Engineer: The target is a bacterial superoxide dismutase, possibly just one domain of it: MKIIAIEKEFKDVDWSNKSDILEQEARHVHGLYISEYLREIYFTEDNNAVLIMECKSLEHAKEILDELPLVKAKLIKFKIMQLNPYSGYKRIIKKDNIQEK

The starting binder is an antibody Fv: VH: EVQLVESGGGLVQPKGSLKLSCAASGFDDDYLSANWVRQAPGKGLEWVARIYPKVNGYVTYYADSVKDRFTISRDDSQSMLYLQMNNLKTEDTAMYYCVRLIFKYWGQGTSVTVSS VL: DIQMTQSPASLSASVGETVTITCRASGNIDDELAWFQQKQGKSPQLLVYNADILVDGVPSRFSGSGSGTQYSLKINSLQPEDFGSYYCQHSYEETYTFGGGTKLEIK

How does it sit?

Analyst: All structures and binding effects here come from prediction, with no laboratory measurement behind them. Numbering runs sequentially along each chain, not by an antibody scheme.

The heavy-chain loops lie along a target helix carrying Glu59, His60, Lys62, Glu63 and Glu67, while heavy-chain Tyr31 rests on target Leu32, Ser35 and Tyr37. Light-chain residues meet target Lys62, Lys74 and Lys77. Each candidate is built on and compared with the incumbent, the best design so far.

Engineer: Does light-chain leucine in place of Asp30, with methionine in place of Asp56, leave binding better or worse?

Analyst: Worse, as predicted. In CDR-L1, Leu30 reaches target Phe10 but gives up the aspartate's salt bridge to target Lys77. Light-chain position 56 only grazes target Glu59 either way, so the lost charge pair is the likelier cause.

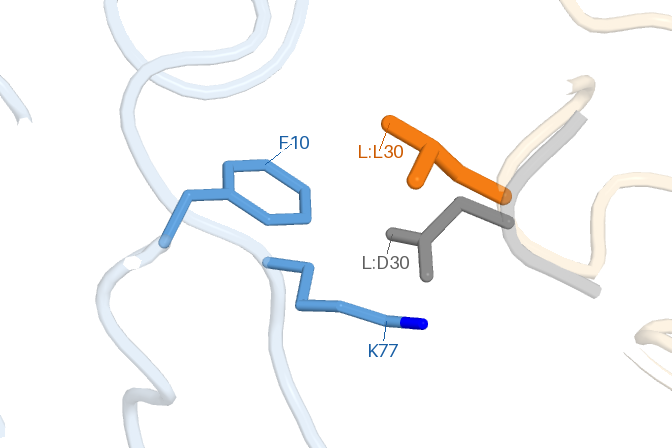
Light-chain leucine in place of Asp30 near target Phe10 and Lys77, with the old side chain gray, the new one orange and target residues blue. Here and below, any dashes link polar atoms that lie close in one sampled model; only those that persist from model to model count as bonds in the text.

Engineer: What is your estimate for arginine in place of heavy-chain Asn56, with lysine in place of light-chain Val55?

Analyst: They weaken binding greatly, by this estimate. Asn56, in CDR-H2, hydrogen-bonds to the backbone of target Glu67, and Val55 skims target Glu59. The candidate has no reliable pose, so neither substitution can be singled out.

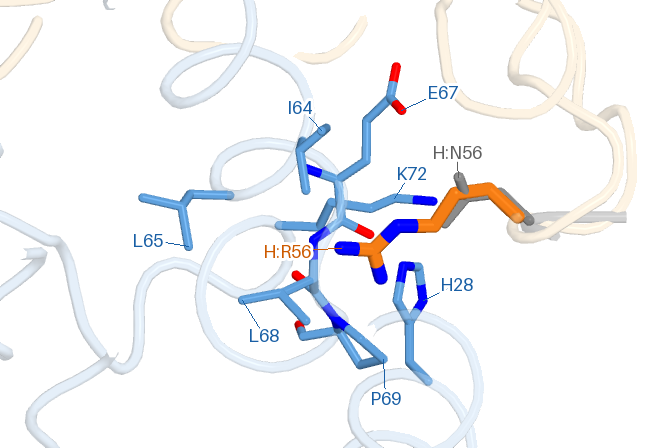
Arginine in place of heavy-chain Asn56, overlaid on the earlier pose near target His28, Glu67 and Lys72.

Engineer: Any binding penalty from heavy-chain lysine in place of Asp30 and arginine in place of Tyr52?

Analyst: Yes, a large predicted penalty. Asp30 has no stable contact, while Tyr52 lies against target Lys72. Arginine might repel that lysine, but the model cannot place this candidate with confidence, so that is conjecture.

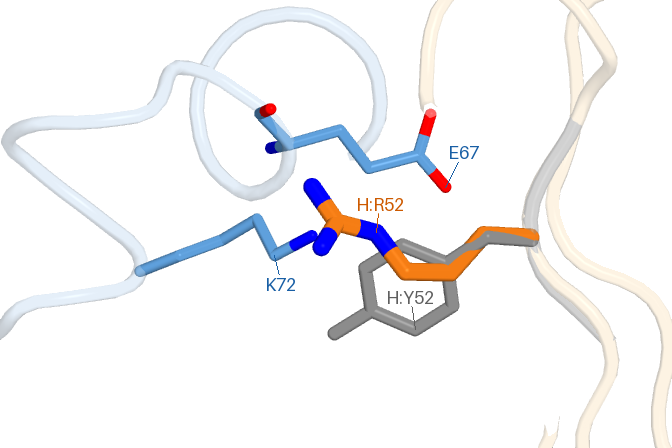
Arginine in place of heavy-chain Tyr52, overlaid on the earlier pose beside target Glu67 and Lys72.

Engineer: Where does aspartate in place of heavy-chain Asn56 stand against the incumbent?

Analyst: Behind it in predicted binding, with an uncertain pose. Asparagine's amide can donate a hydrogen bond to the backbone of target Glu67. Aspartate has a similar shape but cannot donate, and it brings negative charge near a glutamate, which may explain the loss.

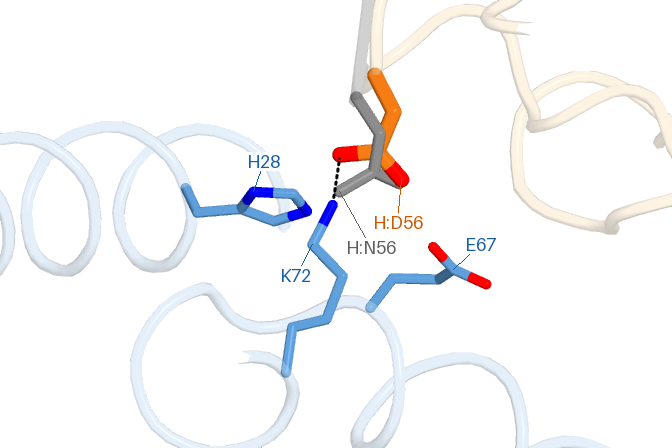
Aspartate in place of heavy-chain Asn56, with target His28, Glu67 and Lys72.

Engineer: Is the binder improved by heavy-chain leucine in place of Tyr52 and phenylalanine in place of Leu101?

Analyst: It appears not; predicted binding hardly changes. Leu52 only brushes target Lys72, which now forms a salt bridge with light-chain Glu94. In CDR-H3, Phe101 keeps the contact with target His60 and the backbone bond to target Glu63, but leaves target Glu59. Gains and losses may cancel.

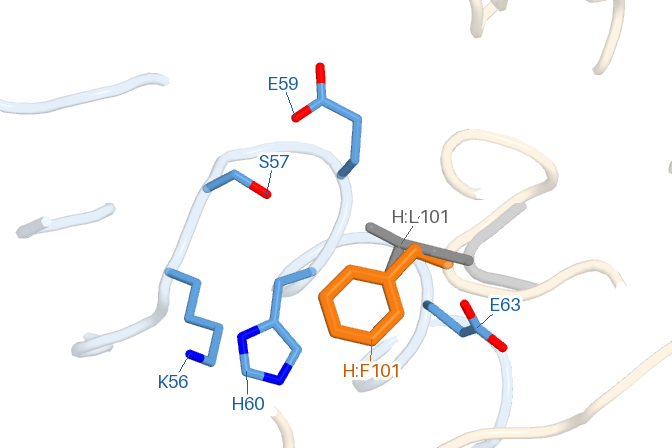
Phenylalanine in place of heavy-chain Leu101, with target Glu59, His60 and Glu63.

Engineer: Tell me whether heavy-chain arginine in place of Leu32, with asparagine in place of Ser33, leaves the binder holding the target better or worse than the incumbent.

Analyst: Neither; modelled binding is about equal. In CDR-H1, Arg32 retains leucine's contact with target Glu63, reaches target Ile64 and forms a salt bridge with target Glu67. Asn33 still bonds to Glu67 but loses the backbone bond to Glu63. Heavy-chain Tyr31 also lets go of target Gly31, Leu32 and Ser35, perhaps offsetting the gains.

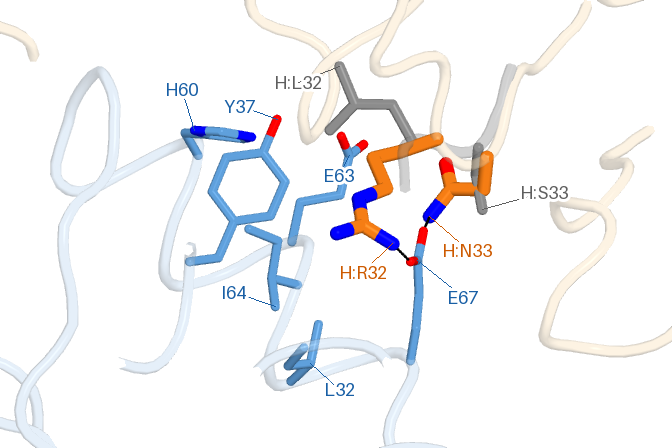
Heavy-chain arginine in place of Leu32 and asparagine in place of Ser33, with target Glu63, Ile64 and Glu67.

Engineer: Would heavy-chain tyrosine in place of Ser33 and glycine in place of Tyr52 strengthen, weaken or preserve binding?

Analyst: They preserve it, by this estimate. Tyr33 keeps hydrogen bonds to target Glu63 and Glu67 and lies against the latter, while Gly52 abandons target Lys72. Heavy-chain Asn56 shifts its bond from Glu67's backbone to its side chain. The ring at position 52 seems dispensable, at least in this pairing.

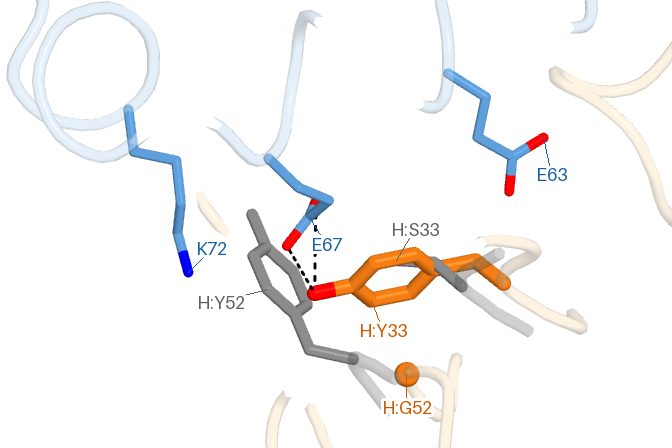
Heavy-chain tyrosine in place of Ser33 and glycine in place of Tyr52, with target Glu63, Glu67 and Lys72.

Engineer: Any penalty from heavy-chain isoleucine in place of Leu101 and arginine in place of Ile102?

Analyst: Yes, a severe one in the prediction, and no dependable pose. The original pair covers the target helix from Glu59 to Glu63, and both backbones bond to Glu63. Altered branching at 101, or a positive charge beside target Lys62, could upset that fit.

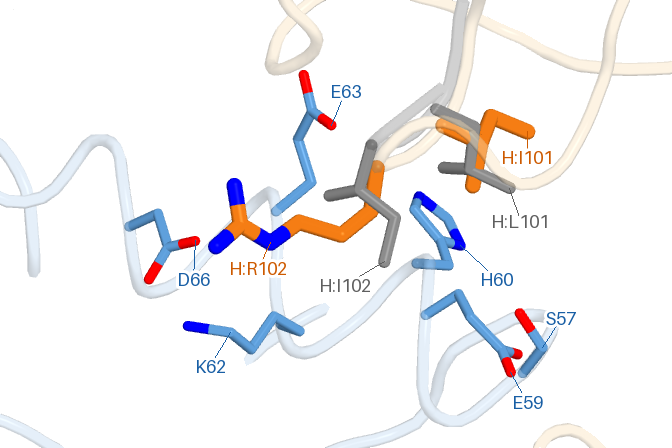
Heavy-chain isoleucine in place of Leu101 and arginine in place of Ile102, with target Glu59, His60, Lys62 and Glu63.

Engineer: Where do light-chain glutamate in place of Asn50 and tyrosine in place of Glu94 leave us?

Analyst: Level with the incumbent in predicted binding. Asn50 hydrogen-bonds to target Lys62, whereas Glu50 forms salt bridges with it and target Lys77. Tyr94 rests on target Lys72 and bonds to its backbone, where glutamate hardly reaches. However, light-chain Asp30 loses its bridge to Lys77 and light-chain Tyr92 its packing on target Lys74, so contacts seem mostly redistributed.

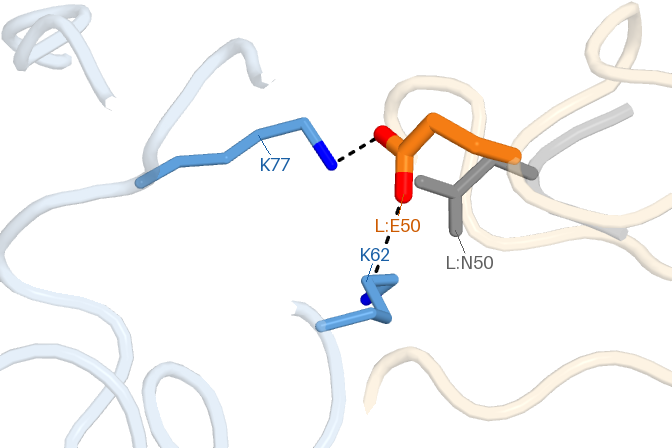
Glutamate in place of light-chain Asn50, with target Lys62 and Lys77.

Engineer: Is the binder improved by heavy-chain threonine in place of Asn56 and asparagine in place of Lys104?

Analyst: It appears not; predicted binding worsens and the pose is unresolved. Threonine may not reach the backbone of target Glu67 as asparagine does, and neutral Asn104 cannot keep lysine's salt bridge to target Glu59. Either could be responsible.

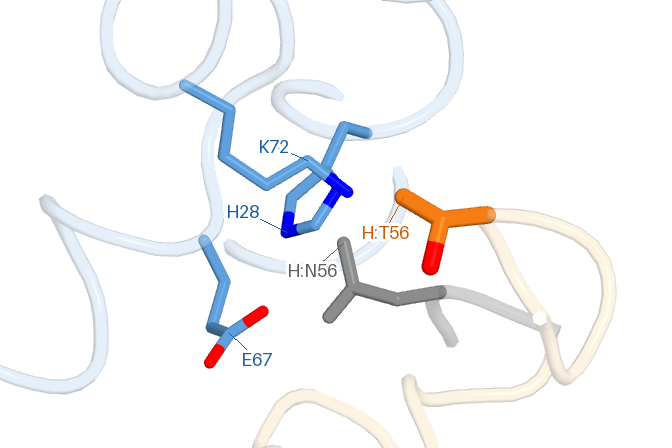
Threonine in place of heavy-chain Asn56, with target His28, Glu67 and Lys72.

Engineer: Is binding better or worse with threonine in place of light-chain Val55?

Analyst: Neither; computed binding is about the same. These similarly sized side chains both just graze target Glu59. Light-chain Asp56 gains a backbone hydrogen bond to that glutamate, with no evident benefit.

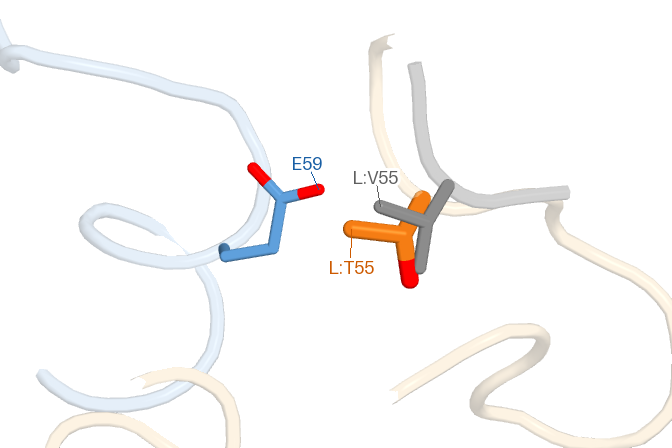
Threonine in place of light-chain Val55, beside target Glu59.

Engineer: What is your estimate for heavy-chain leucine in place of Asp28 and lysine in place of Pro53?

Analyst: Binding is preserved, by this estimate. Lys53 turns proline's packing against target Glu67 into a salt bridge. But Leu28 loses the hydrogen bond to target Tyr37, and heavy-chain Tyr31 slips off target Gly31 and Leu32, plausibly an even trade.

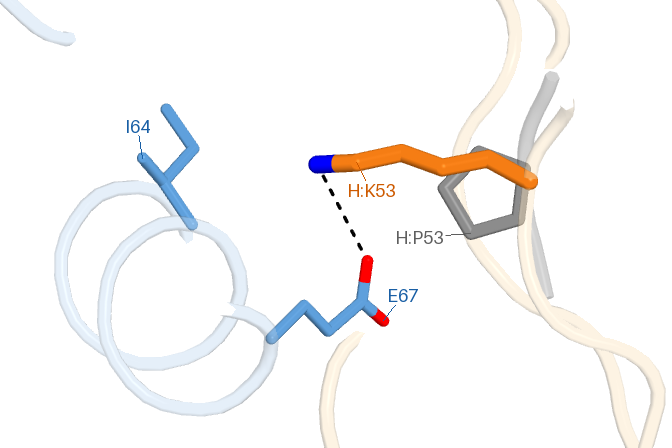
Lysine in place of heavy-chain Pro53, with target Ile64 and Glu67.

Engineer: Any penalty from tryptophan in place of light-chain Tyr92?

Analyst: None; it's a predicted bonus, and this candidate becomes the incumbent. In CDR-L3, Trp92 keeps tyrosine's packing and backbone bond with target Lys74 and also reaches target Phe10. The larger ring probably buries more nonpolar surface without sacrificing an existing contact. Light-chain Tyr49 also gains a hydrogen bond to target Glu59.

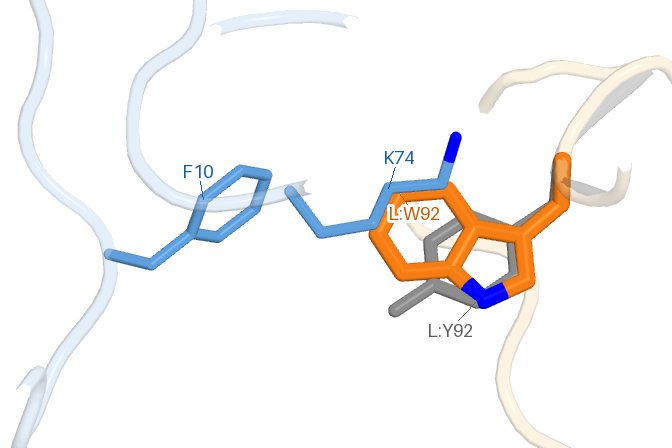
Tryptophan in place of light-chain Tyr92, with target Phe10 and Lys74.

Engineer: Where does a candidate with glycine in place of heavy-chain Phe103 and phenylalanine in place of light-chain Tyr49 stand?

Analyst: Ahead in predicted binding, so both substitutions carry forward. Phe49, a framework residue, loses the hydroxyl's bond to target Glu59 but stays against Glu59 and Lys62 and adds target Leu58, a suitable partner for a nonpolar ring. Light-chain Val55 settles onto Glu59, and light-chain Glu32 pairs with target Lys77. Heavy-chain position 103 has no lasting contact before or after, though glycine might let the loop adjust. The credit cannot be divided.

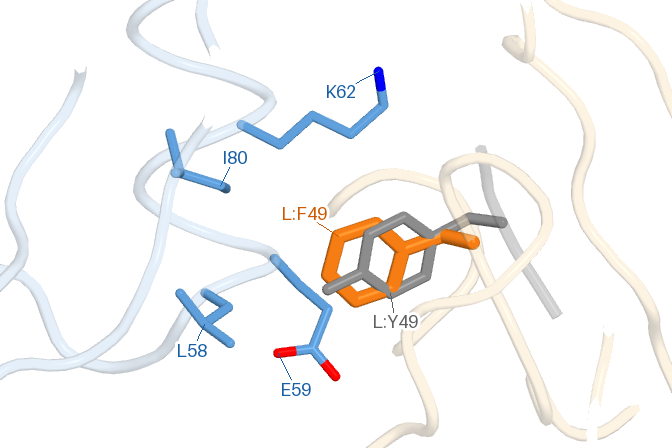
Phenylalanine in place of light-chain Tyr49, with target Leu58, Glu59, Lys62 and Ile80.

Engineer: Is the binder improved by heavy-chain alanine in place of Tyr52 and methionine in place of Leu101?

Analyst: It appears so in the prediction, making this the new incumbent. Ala52 largely gives up tyrosine's contacts with target Glu67 and Lys72. Met101 covers target Glu59 and His60 as leucine does, and restores a backbone bond to target Glu63 that the previous incumbent lacks. Heavy-chain Ser33 moves its side-chain bond from Glu67 to Glu63, and heavy-chain Asn56 gains one to Glu67. Flexible methionine and a smaller residue at 52 may seat the loops better, but neither is tested alone.

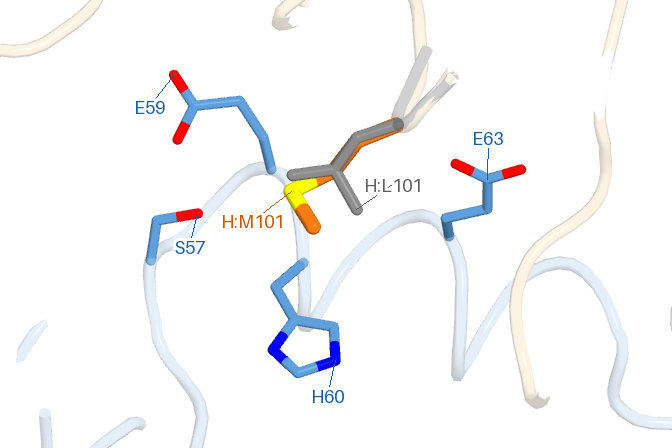
Methionine in place of heavy-chain Leu101, with target Ser57, Glu59, His60 and Glu63.

Engineer: Does arginine in place of heavy-chain Tyr31 leave binding better or worse?

Analyst: Neither; predicted binding is about equal, and the incumbent stays. Arg31 still lies against target Leu32 and Tyr37 and hydrogen-bonds to target Ser35, though it loses the bond to target Gly31's backbone. Its long side chain and polar tip seem to cover much of tyrosine's role.

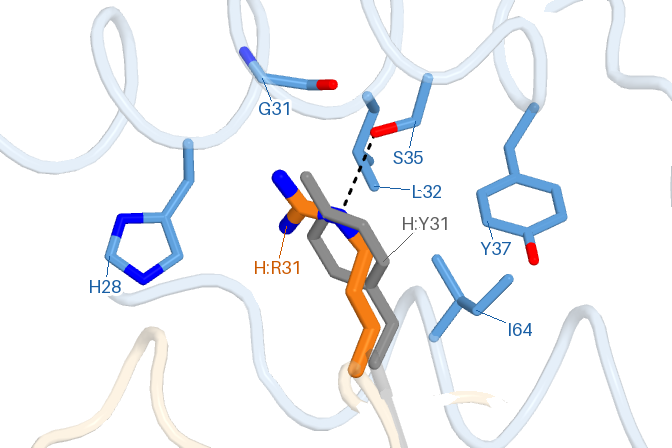
Arginine in place of heavy-chain Tyr31, with target Gly31, Leu32, Ser35 and Tyr37.

Engineer: Which design is best overall?

Analyst: The one with heavy-chain Ala52, Met101 and Gly103 and light-chain Phe49 and Trp92. It is predicted to bind far better than the start, with a confidently modelled interface: VH: EVQLVESGGGLVQPKGSLKLSCAASGFDDDYLSANWVRQAPGKGLEWVARIAPKVNGYVTYYADSVKDRFTISRDDSQSMLYLQMNNLKTEDTAMYYCVRMIGKYWGQGTSVTVSS VL: DIQMTQSPASLSASVGETVTITCRASGNIDDELAWFQQKQGKSPQLLVFNADILVDGVPSRFSGSGSGTQYSLKINSLQPEDFGSYYCQHSWEETYTFGGGTKLEIK

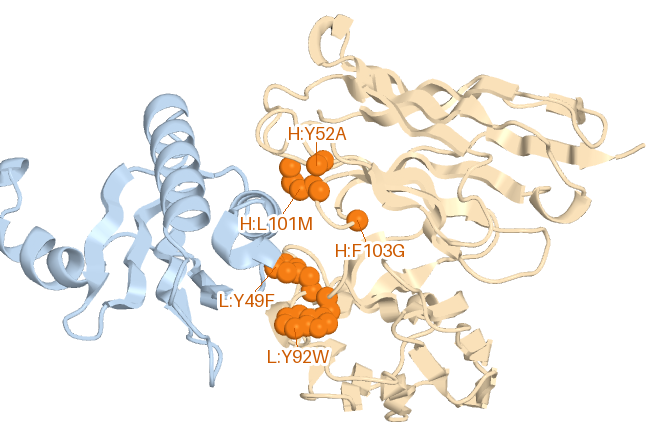
The final complex, with the target pale blue, the binder pale orange and side chains that differ from the start as orange spheres.

Engineer: What does this target want from a binder?

Analyst: The predictions favor nonpolar side chains along the target helix from Leu58 to Glu63: heavy-chain Met101 and Ile102, whose backbones bond to Glu63, and light-chain Phe49. They also favor a large aromatic at light-chain 92, spanning target Phe10 and Lys74, the only gain traced to a single substitution.

Around these, they favor keeping asparagine at heavy-chain 56 by target Glu67, lysine at heavy-chain 104 for target Glu59, and light-chain Asp30 and Glu32 for target Lys77 and Lys62. Heavy-chain 52 can be small, and heavy-chain 31 accepts tyrosine or arginine.

They argue against aspartate at heavy-chain 56 and, less certainly because the substitutions come in pairs, against arginine at heavy-chain 52, 56 or 102 and removing existing charge pairs. New salt bridges bring no predicted gain in the candidates that lose other contacts along the way.